Client: My target is the ester cyclase from Nonomuraea roseoviolacea: MLEMQKDVIRRIVREVFEQGNVEVVDELLAEDFVDHSLQHARFFSTASDREGFKQMALMARNGLSGLKAELDLVVAEGDLVAARVLATGVHDGPLMGVPPTGKPVDLADFHYFRFKNGKVSEHWNQFNALEVMQQLGVVPQP

My starting design is an antibody Fv: VH: QVQLQQSGAELVKPGASVKISCKASGYSFTGKWMNWVKQRPGKGLEWIGQILPVFDLINYNGKFKGKATLTADKSSSTAYMQFSSLTSEDSAVYFCARIGQLLSNALDYWGQGTTLTVSS VL: DIQMTQTTSSLSASLGDRVSISCRASQDIRKYLNWYQQKPDGTVKLLIHYSSTLQSGVPSRFSGSGFGTDYSLTITNLEQEDIATYFCQQSYNDPLTFGAGTKLEIK

Here is the predicted structure of the unmutated complex.
């Protein structure tokens, strides 16, 4: 059960984010999936359902060439999986409203996934948006 | 409900300055790009620039750099565009519009427009 | 600057018709192509974004397609309320740029 939950997260990272196979979202996420991510509400007006999750993945895929997403740390307990994803790529498409800069991006992206009936039913994520903007050169380094 | 409420029509003389406002409601103002667009009859739509209030980050179309000044007041959720040294070429309808769509960077909500008339 | 071309400046059609409006970019814009409707009273709203994604609250008789440099907006079952000017716009790179518009009239 817990290893199967971790395997679902590994598929999301590789197939949805790295490979851009967003149709896999309909297989792995529940129909009533809800995304609670704070950045989702503050910086984006995408839907908090499966379609919104697909759009997030496409933005990352389109914005960063050579996107590599490594599932670095994974902890599972009950119906909850916590994950750290290390993402790298080159900013050669629109990302967070910023036109391509050609700069490298390197960030840690933190997630919680809740499972129901073998599918992801809820998601939370957090990353450092300020650090990304600094890496892109549009906000000064301290 | 997302709403962008712009200030009223302006009638000004050449050489003057004007400041147009765009009050936002129904969403997180500081985290989304606010854009300004010029529309003259027969000239189509021209993007002036954008501001991201949380970082005070401003991008101008080069055509409007030095002409337009974009600012935002985070406490009142209001974006401003100020023009200086007005000429008859500045007579137009001016829209504020936000970028809120994650993937597309589309202008998903528009203000009602502010008519600026520069008369000699 | 990326130039956006709408070769048809005006279009006349009957109620219930199907029409398509074309838009061409001067370079590959990777589906970062949006469509706007401006009603005669001057109000503007987003219809389609990212080439083919329908904006919330927009009737399904509107659809978009295209990739690379060539894009289109299709309206089926034309209604009186569809009298408007339609603009394409690229959001791939600064400055954001618009097509000149296609004015739709009902016969």
């Amino acid at each position: 059960m817990l290893e199967m939950q971790k395997d679902v997260i590994r598929r999301i990272v590789r197939e949805v984010f790295e490979q851009g196979n967003v149709e896999v979202v309909d297989e792995l996420l529940a129909e009533d999936f809800v995304d609670h991510s704070l950045q989702h509400a503050r910086f984006f007006s995408t839907a908090s359902d499966r379609e919104g999750f697909k759009q997030m993945a496409l933005m990352a895929r389109n914005g960063l060439s050579g996107l590599k997403a490594e599932l670095d740390l994974v902890v599972a307990e009950g119906d909850l999986v916590a994950a750290r994803v290390l993402a790298t790529g080159v900013h050669d498409g629109p990302l967070m409203g910023v036109p391509p800069t050609g700069k490298p991006v390197d960030l840690a992206d933190f997630h919680y996934f809740r499972f129901k009936n073998g599918k992801v039913s809820e998601h939370w994520n957090q990353f450092n948006a300020l650090e990304v903007m600094q890496q892109l050169g549009v906000v000064p380094q301290p | 409900q997302v709403q962008l409420q712009q200030s009223g029509a302006e009638l000004v003389k050449p050489g003057a300055s004007v400041k147009i406002s765009c009050k936002a409601s129904g969403y997180s103002f500081t985290g989304k790009w606010m854009n300004w667009v010029k529309q003259r009859p027969g000239k189509g739509l021209e993007w002036i620039g954008q501001i991201l209030p949380v970082f005070d980050l401003i991008n101008y179309n080069g055509k409007f750099k030095g002409k337009a000044t974009l600012t935002a007041d985070k406490s009142s959720s209001t974006a401003y565009m100020q023009f200086s040294s007005l000429t008859s070429e500045d007579s137009a309808v001016y829209f504020c519009a936000r970028i809120g769509q994650l993937l597309s960077n589309a202008l998903d909500y528009w203000g009602q427009g502010t008519t600026l008339t520069v008369s000699s | 600057d990326i130039q956006m071309t709408q070769t048809t400046s005006s279009l006349s059609a009957s109620l219930g018709d199907r029409v398509s409006i074309s838009c061409r970019a001067s370079q590959d814009i990777r589906k970062y192509l949006n469509w706007y409707q401006q009603k005669p009273d001057g109000t503007v709203k987003l219809l389609i974004h990212y080439s083919s994604t329908l904006q919330s609250g927009v009737p399904s008789r509107f659809s978009g397609s295209g990739f690379g440099t060539d894009y289109s907006l299709t309206i089926t079952n034309l209604e009186q309320e569809d009298i408007a000017t339609y603009f394409c716009q690229q959001s791939y790179n600064d400055p954001l740029t618009f097509g000149a518009g296609t004015k739709l009239e009902i016969k």

How does it sit on the target?

Consultant: All the structures and outcomes we discuss are computed rather than measured. Numbering runs sequentially along each chain, without an antibody numbering scheme.

In CDR-H3, heavy-chain L102 and L103 lie against a largely hydrophobic patch that includes target F44, L58 and M59, while heavy-chain R98 and G100 hydrogen-bond to target S45. In CDR-H2, heavy-chain F55 rests on target L130 and M133. CDR-H1 hydrogen-bonds to the target backbone, with heavy-chain K32 reaching target A41 and R42, and heavy-chain W33 reaching target M96. The light chain covers a target loop containing P94, P99 and P100 and hydrogen-bonds to target N62 and D92.

Client: What happens in the first round, with heavy-chain F55A and N105R?

Consultant: Predicted affinity falls, so the starting design remains the reference, meaning the best design so far. Alanine cannot reach target L130 and M133 as the phenylalanine does. In CDR-H3, the arginine settles against target G97, which the asparagine only grazes. Lost hydrophobic packing is a plausible cause, though this round cannot separate the mutations.

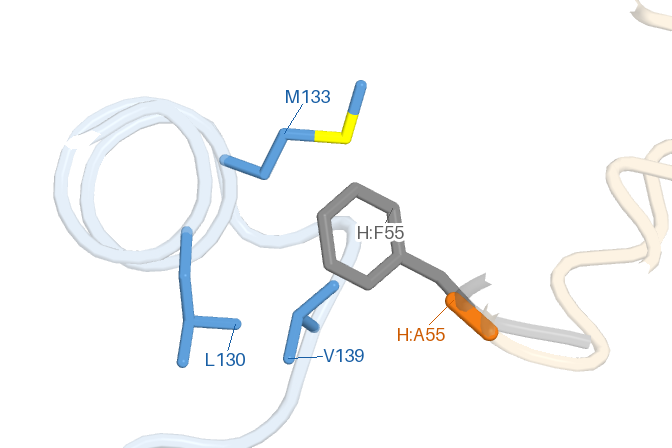
Heavy-chain F55A near target L130, M133 and V139, with the old side chain gray, the new one orange and target residues blue. Here and below, any dashes link polar atoms that lie close in one sampled model; the discussion ignores those that don't recur across predictions.

Client: What about heavy-chain L103A with light-chain T53R?

Consultant: That pair is expected to reduce affinity sharply. In the reference, heavy-chain L103 sits against L58 and M59 on a target helix, while light-chain T53 in CDR-L2 has no stable contact. The mutant cannot be placed reliably, so its contacts are unknown. Shortening the leucine may leave that nonpolar surface uncovered.

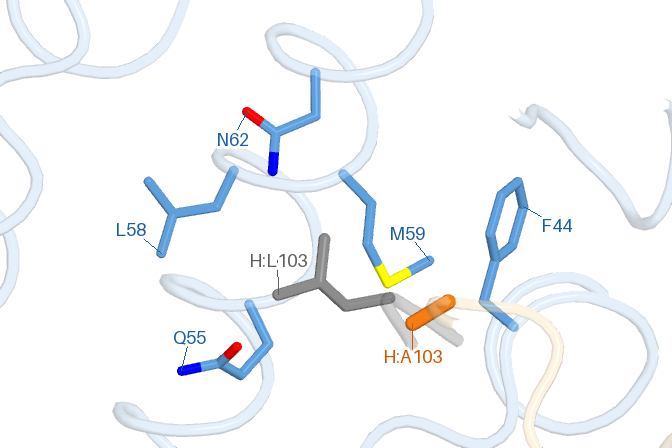
Heavy-chain L103A with target F44, Q55, L58, M59 and N62.

Client: And heavy-chain L103G with light-chain Y32L?

Consultant: Predicted affinity falls steeply. The glycine makes a backbone hydrogen bond to target N62 but gives up the packing on target L58 and M59. In CDR-L1, the new leucine keeps the tyrosine's contact with target P94 and adds target N62, while light-chain Y92 loses that proline. The new contacts seem a poor substitute for those lost.

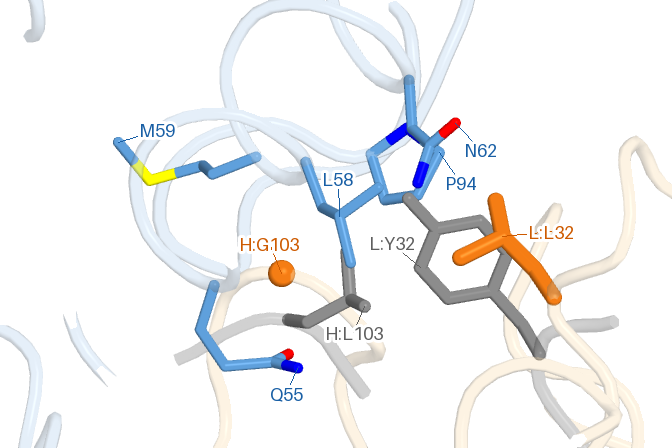
Heavy-chain L103G and light-chain Y32L with target L58, M59, N62 and P94.

Client: How does heavy-chain R98H fare?

Consultant: It is expected to reduce affinity. The arginine at the base of CDR-H3 hydrogen-bonds to S45 in a target loop, whereas histidine makes no lasting contact. It is probably too short to span the gap.

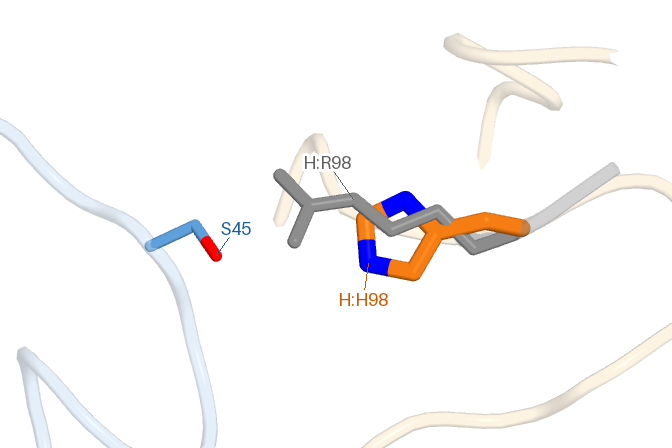
Heavy-chain R98H beside target S45.

Client: What do light-chain R30D and Y92L do?

Consultant: They bring a large fall in predicted affinity. In the reference, the CDR-L1 arginine hydrogen-bonds to the backbone of target N62 and D92, and the CDR-L3 tyrosine lies on target P94. The mutant has no dependable modelled placement. Aspartate cannot donate those bonds and may repel target D92, while leucine lacks a flat ring to lay against proline. Either could matter.

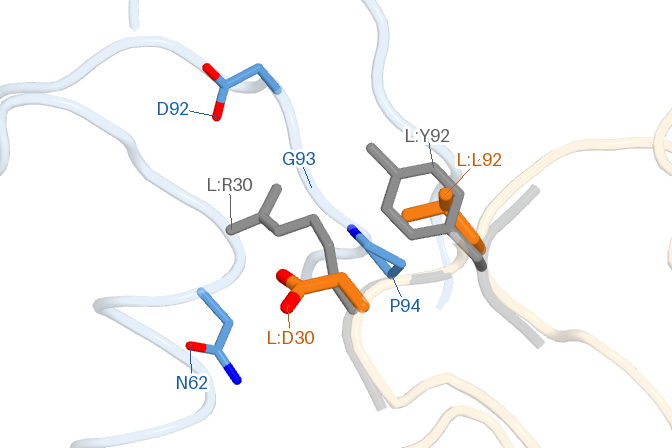
Light-chain R30D and Y92L with target N62, D92, G93 and P94.

Client: What about heavy-chain F55A alone?

Consultant: Predicted affinity falls sharply. The ring that covers target L130 and M133 is gone, and the binding arrangement becomes uncertain. This isolates the phenylalanine as important. The milder fall in the first round suggests that heavy-chain N105R partly cushions its removal.

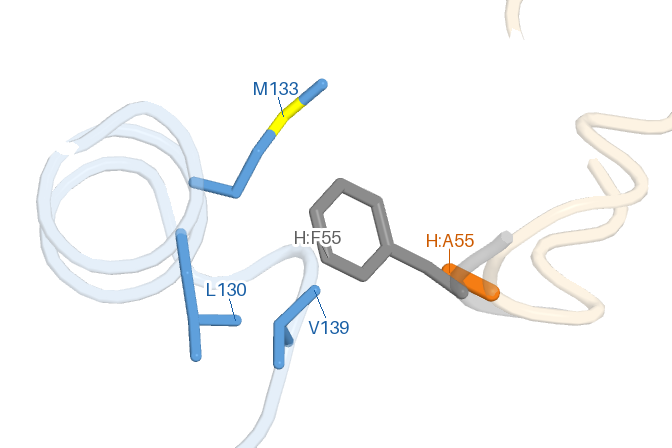
Heavy-chain F55A with target L130, M133 and V139.

Client: And heavy-chain L52Y together with F55Y?

Consultant: These are expected to reduce affinity greatly. In the reference, heavy-chain L52 in CDR-H2 only brushes target M133, beside the phenylalanine's patch. No trustworthy structure emerges for the mutant. A hydroxyl may be unwelcome on that nonpolar surface, or the added ring may crowd the loop.

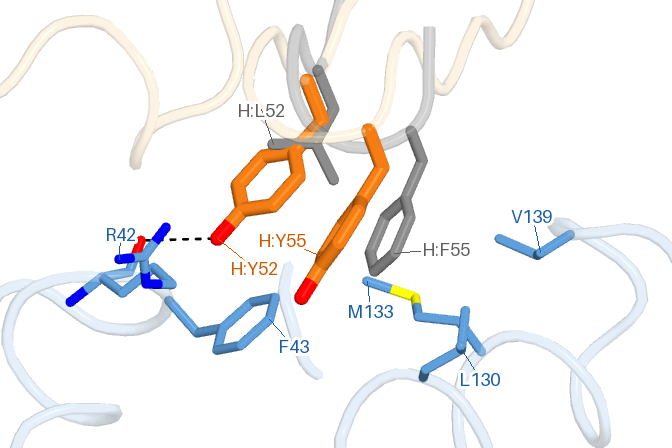
Heavy-chain L52Y and F55Y with target R42, F43, L130, M133 and V139.

Client: What comes of heavy-chain R98N and L102W?

Consultant: Predicted affinity is about level, and the reference stays. Asparagine drops the bond to target S45. Tryptophan keeps the leucine's contacts with target F44 and M59, trading target T46 and M56 for M96. The site evidently has room for a larger hydrophobic group, whose packing may offset the missing bond.

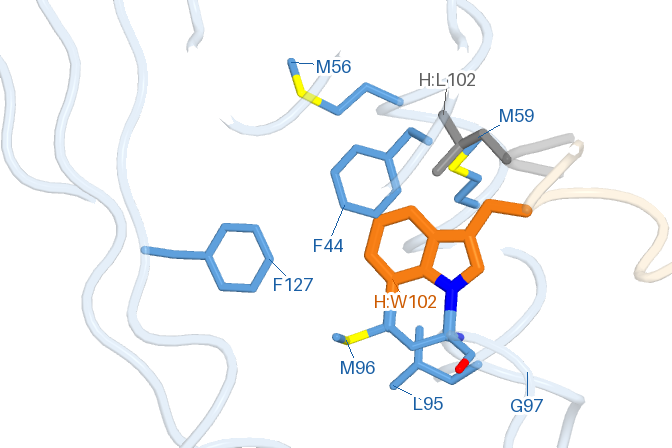
Heavy-chain L102W among target residues including F44, M56, M59 and M96.

Client: How about light-chain Y50Q and N93I?

Consultant: Predicted affinity falls a long way. In the reference, the CDR-L2 tyrosine hydrogen-bonds to target N62, and the CDR-L3 asparagine rests against target P100. The mutant's position is too uncertain to read contacts from. Glutamine may miss the bond, or branched isoleucine may fit poorly beside the proline.

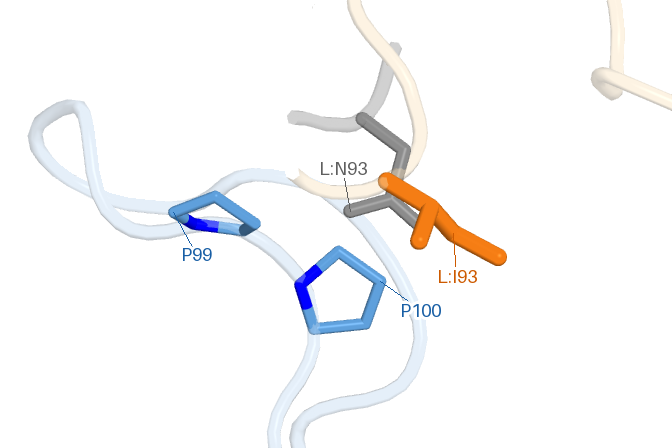
Light-chain N93I with target P99 and P100.

Client: What does light-chain Y32M do?

Consultant: It leaves predicted affinity essentially unchanged and is not kept. Methionine lies on target P94 as tyrosine does, so this contact seems not to need a ring. Elsewhere, heavy-chain Q50 and Q101 gain hydrogen bonds to target G97 and Q55, while those to the backbone of target A41 and D92 disappear.

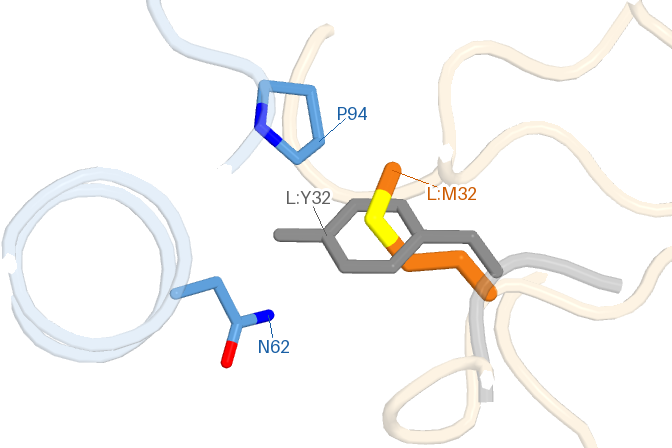
Light-chain Y32M with target N62 and P94.

Client: And heavy-chain F55I?

Consultant: This mutation is expected to reduce affinity severely. Isoleucine loses the packing on target L130 and M133 and merely skims target V139. Hydrophobic character alone appears insufficient here, and the reach and flat face of phenylalanine probably matter.

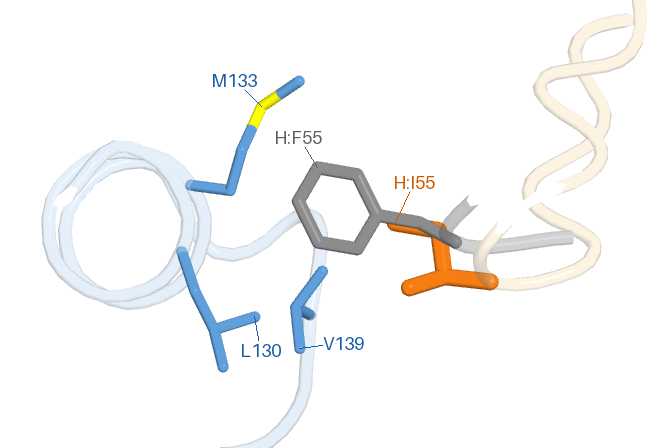
Heavy-chain F55I with target L130, M133 and V139.

Client: What happens with heavy-chain L52E and R98A?

Consultant: Predicted affinity falls. Glutamate exchanges a glancing contact with target M133 for one with target F43, and alanine loses the bond to target S45. Heavy-chain K32 also loses its bonds to the target backbone, although light-chain R30 gains a salt bridge with target D92. Both the lost bonds and a charge near nonpolar residues could contribute.

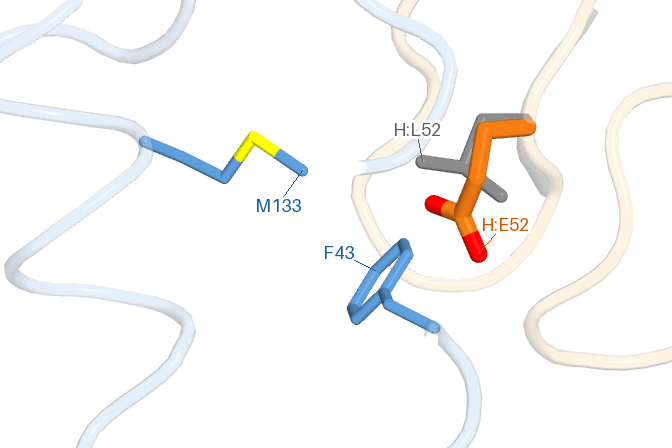
Heavy-chain L52E with target F43 and M133.

Client: How does heavy-chain V54I fare?

Consultant: It is expected to enhance affinity, and this design becomes the reference. Both side chains contact target F43 from CDR-H2, and the extra carbon may fit the ring more snugly. Meanwhile, light-chain Y32 gains a hydrogen bond to target N62, and light-chain R30 loses one to target D92. The contacts alone do not clearly explain the gain.

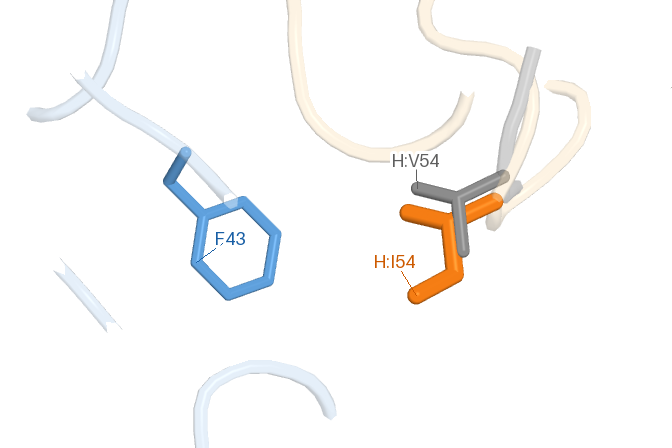
Heavy-chain V54I beside target F43.

Client: What about heavy-chain N59D and L103I on that reference?

Consultant: Predicted affinity falls, so neither is carried forward. In CDR-H2, aspartate loses the asparagine's faint contact with target P99. Isoleucine still meets target L58 and M59, as leucine does. Light-chain Y32 loses its bond to target N62, while light-chain R30 gains a hydrogen bond and a salt bridge with target D92. These mixed changes leave the cause unclear.

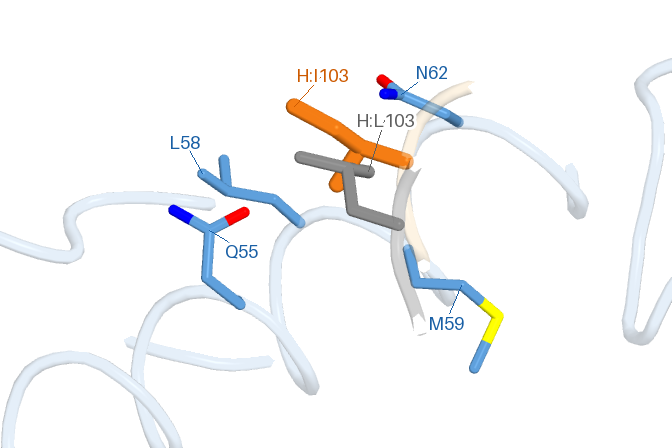
Heavy-chain L103I with target Q55, L58, M59 and N62.

Client: And heavy-chain W33Y with light-chain Y92F?

Consultant: Predicted affinity rises, and both join the reference. The new tyrosine preserves the tryptophan's bond to the backbone of target M96 and its contact with target G97. The phenylalanine keeps target P94 and adds P100, nonpolar rings that suit an aromatic face.

Nearby, heavy-chain K32 replaces heavy-chain R98 in bonding to target S45 and lets go of target A41. Heavy-chain Q101 bonds to target Q55, and heavy-chain L102 takes over target F43 from heavy-chain I54. Neither mutation can be credited alone.

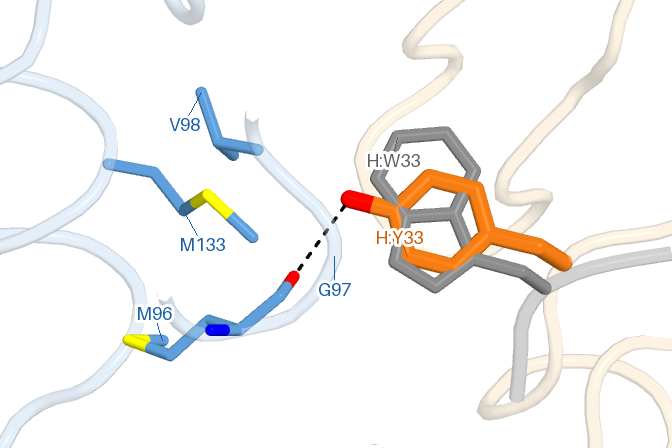
Heavy-chain W33Y with target M96, G97, V98 and M133.

Client: What do heavy-chain G31Y and Q101M do?

Consultant: Together they are expected to enhance affinity, and both enter the reference. In CDR-H1, glycine hardly reaches target F43, whereas tyrosine lies against target R42. In CDR-H3, methionine gives up the glutamine's hydrogen bond to target Q55 but spreads across target S45, T46 and Q55. Heavy-chain G100 also gains a backbone hydrogen bond to target S45, and heavy-chain L102 gains contact with target M59. Aromatic rings pair well with arginine, and flexible methionine can follow an uneven surface, so either may help.

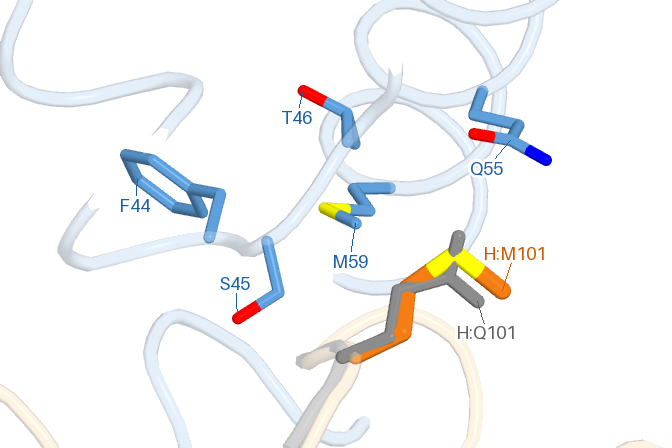
Heavy-chain Q101M with target F44, S45, T46, Q55 and M59.

Client: Which design comes out best overall?

Consultant: The one carrying heavy-chain G31Y, W33Y, V54I and Q101M with light-chain Y92F. Its predicted affinity is far above that of the start, and its interface is modelled with confidence.

Its sequence is: VH: QVQLQQSGAELVKPGASVKISCKASGYSFTYKYMNWVKQRPGKGLEWIGQILPIFDLINYNGKFKGKATLTADKSSSTAYMQFSSLTSEDSAVYFCARIGMLLSNALDYWGQGTTLTVSS VL: DIQMTQTTSSLSASLGDRVSISCRASQDIRKYLNWYQQKPDGTVKLLIHYSSTLQSGVPSRFSGSGFGTDYSLTITNLEQEDIATYFCQQSFNDPLTFGAGTKLEIK

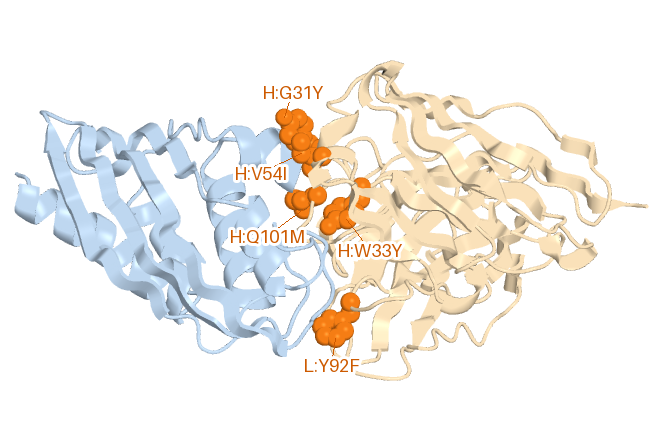
The whole final complex, with the target pale blue, the binder pale orange and side chains that differ from the start as orange spheres.

Client: So what does this target want from a binder?

Consultant: The predictions favor well-shaped hydrophobic anchors. The clearest is heavy-chain F55, against target A129, L130, M133 and V139. Heavy-chain L102 and L103 cover the patch around target F44, L58 and M59. The former seems to have room for tryptophan, while every pair of mutations replacing the latter lowers predicted affinity.

Around these anchors, they favor heavy-chain Y31 on target R42 together with heavy-chain M101 along target S45, T46 and Q55. They also favor heavy-chain Y33 at the backbone of target M96 together with light-chain F92 on target P94 and P100. Isoleucine is preferred to valine at heavy-chain position 54. Hydrogen-bonding side chains complete the interface, with heavy-chain K32 serving target R42 and S45, and light-chain R30, Y32 and Y50 serving target N62, though methionine is tolerated at light-chain position 32.

The predictions argue against small or branched replacements for heavy-chain F55, and against removing a bond to target S45 without compensation. With less certainty, because those mutations come in pairs, they also disfavor shrinking heavy-chain L103, replacing light-chain Y50 or N93, tyrosines at heavy-chain positions 52 and 55, and acidic side chains at light-chain position 30 or heavy-chain positions 52 and 59.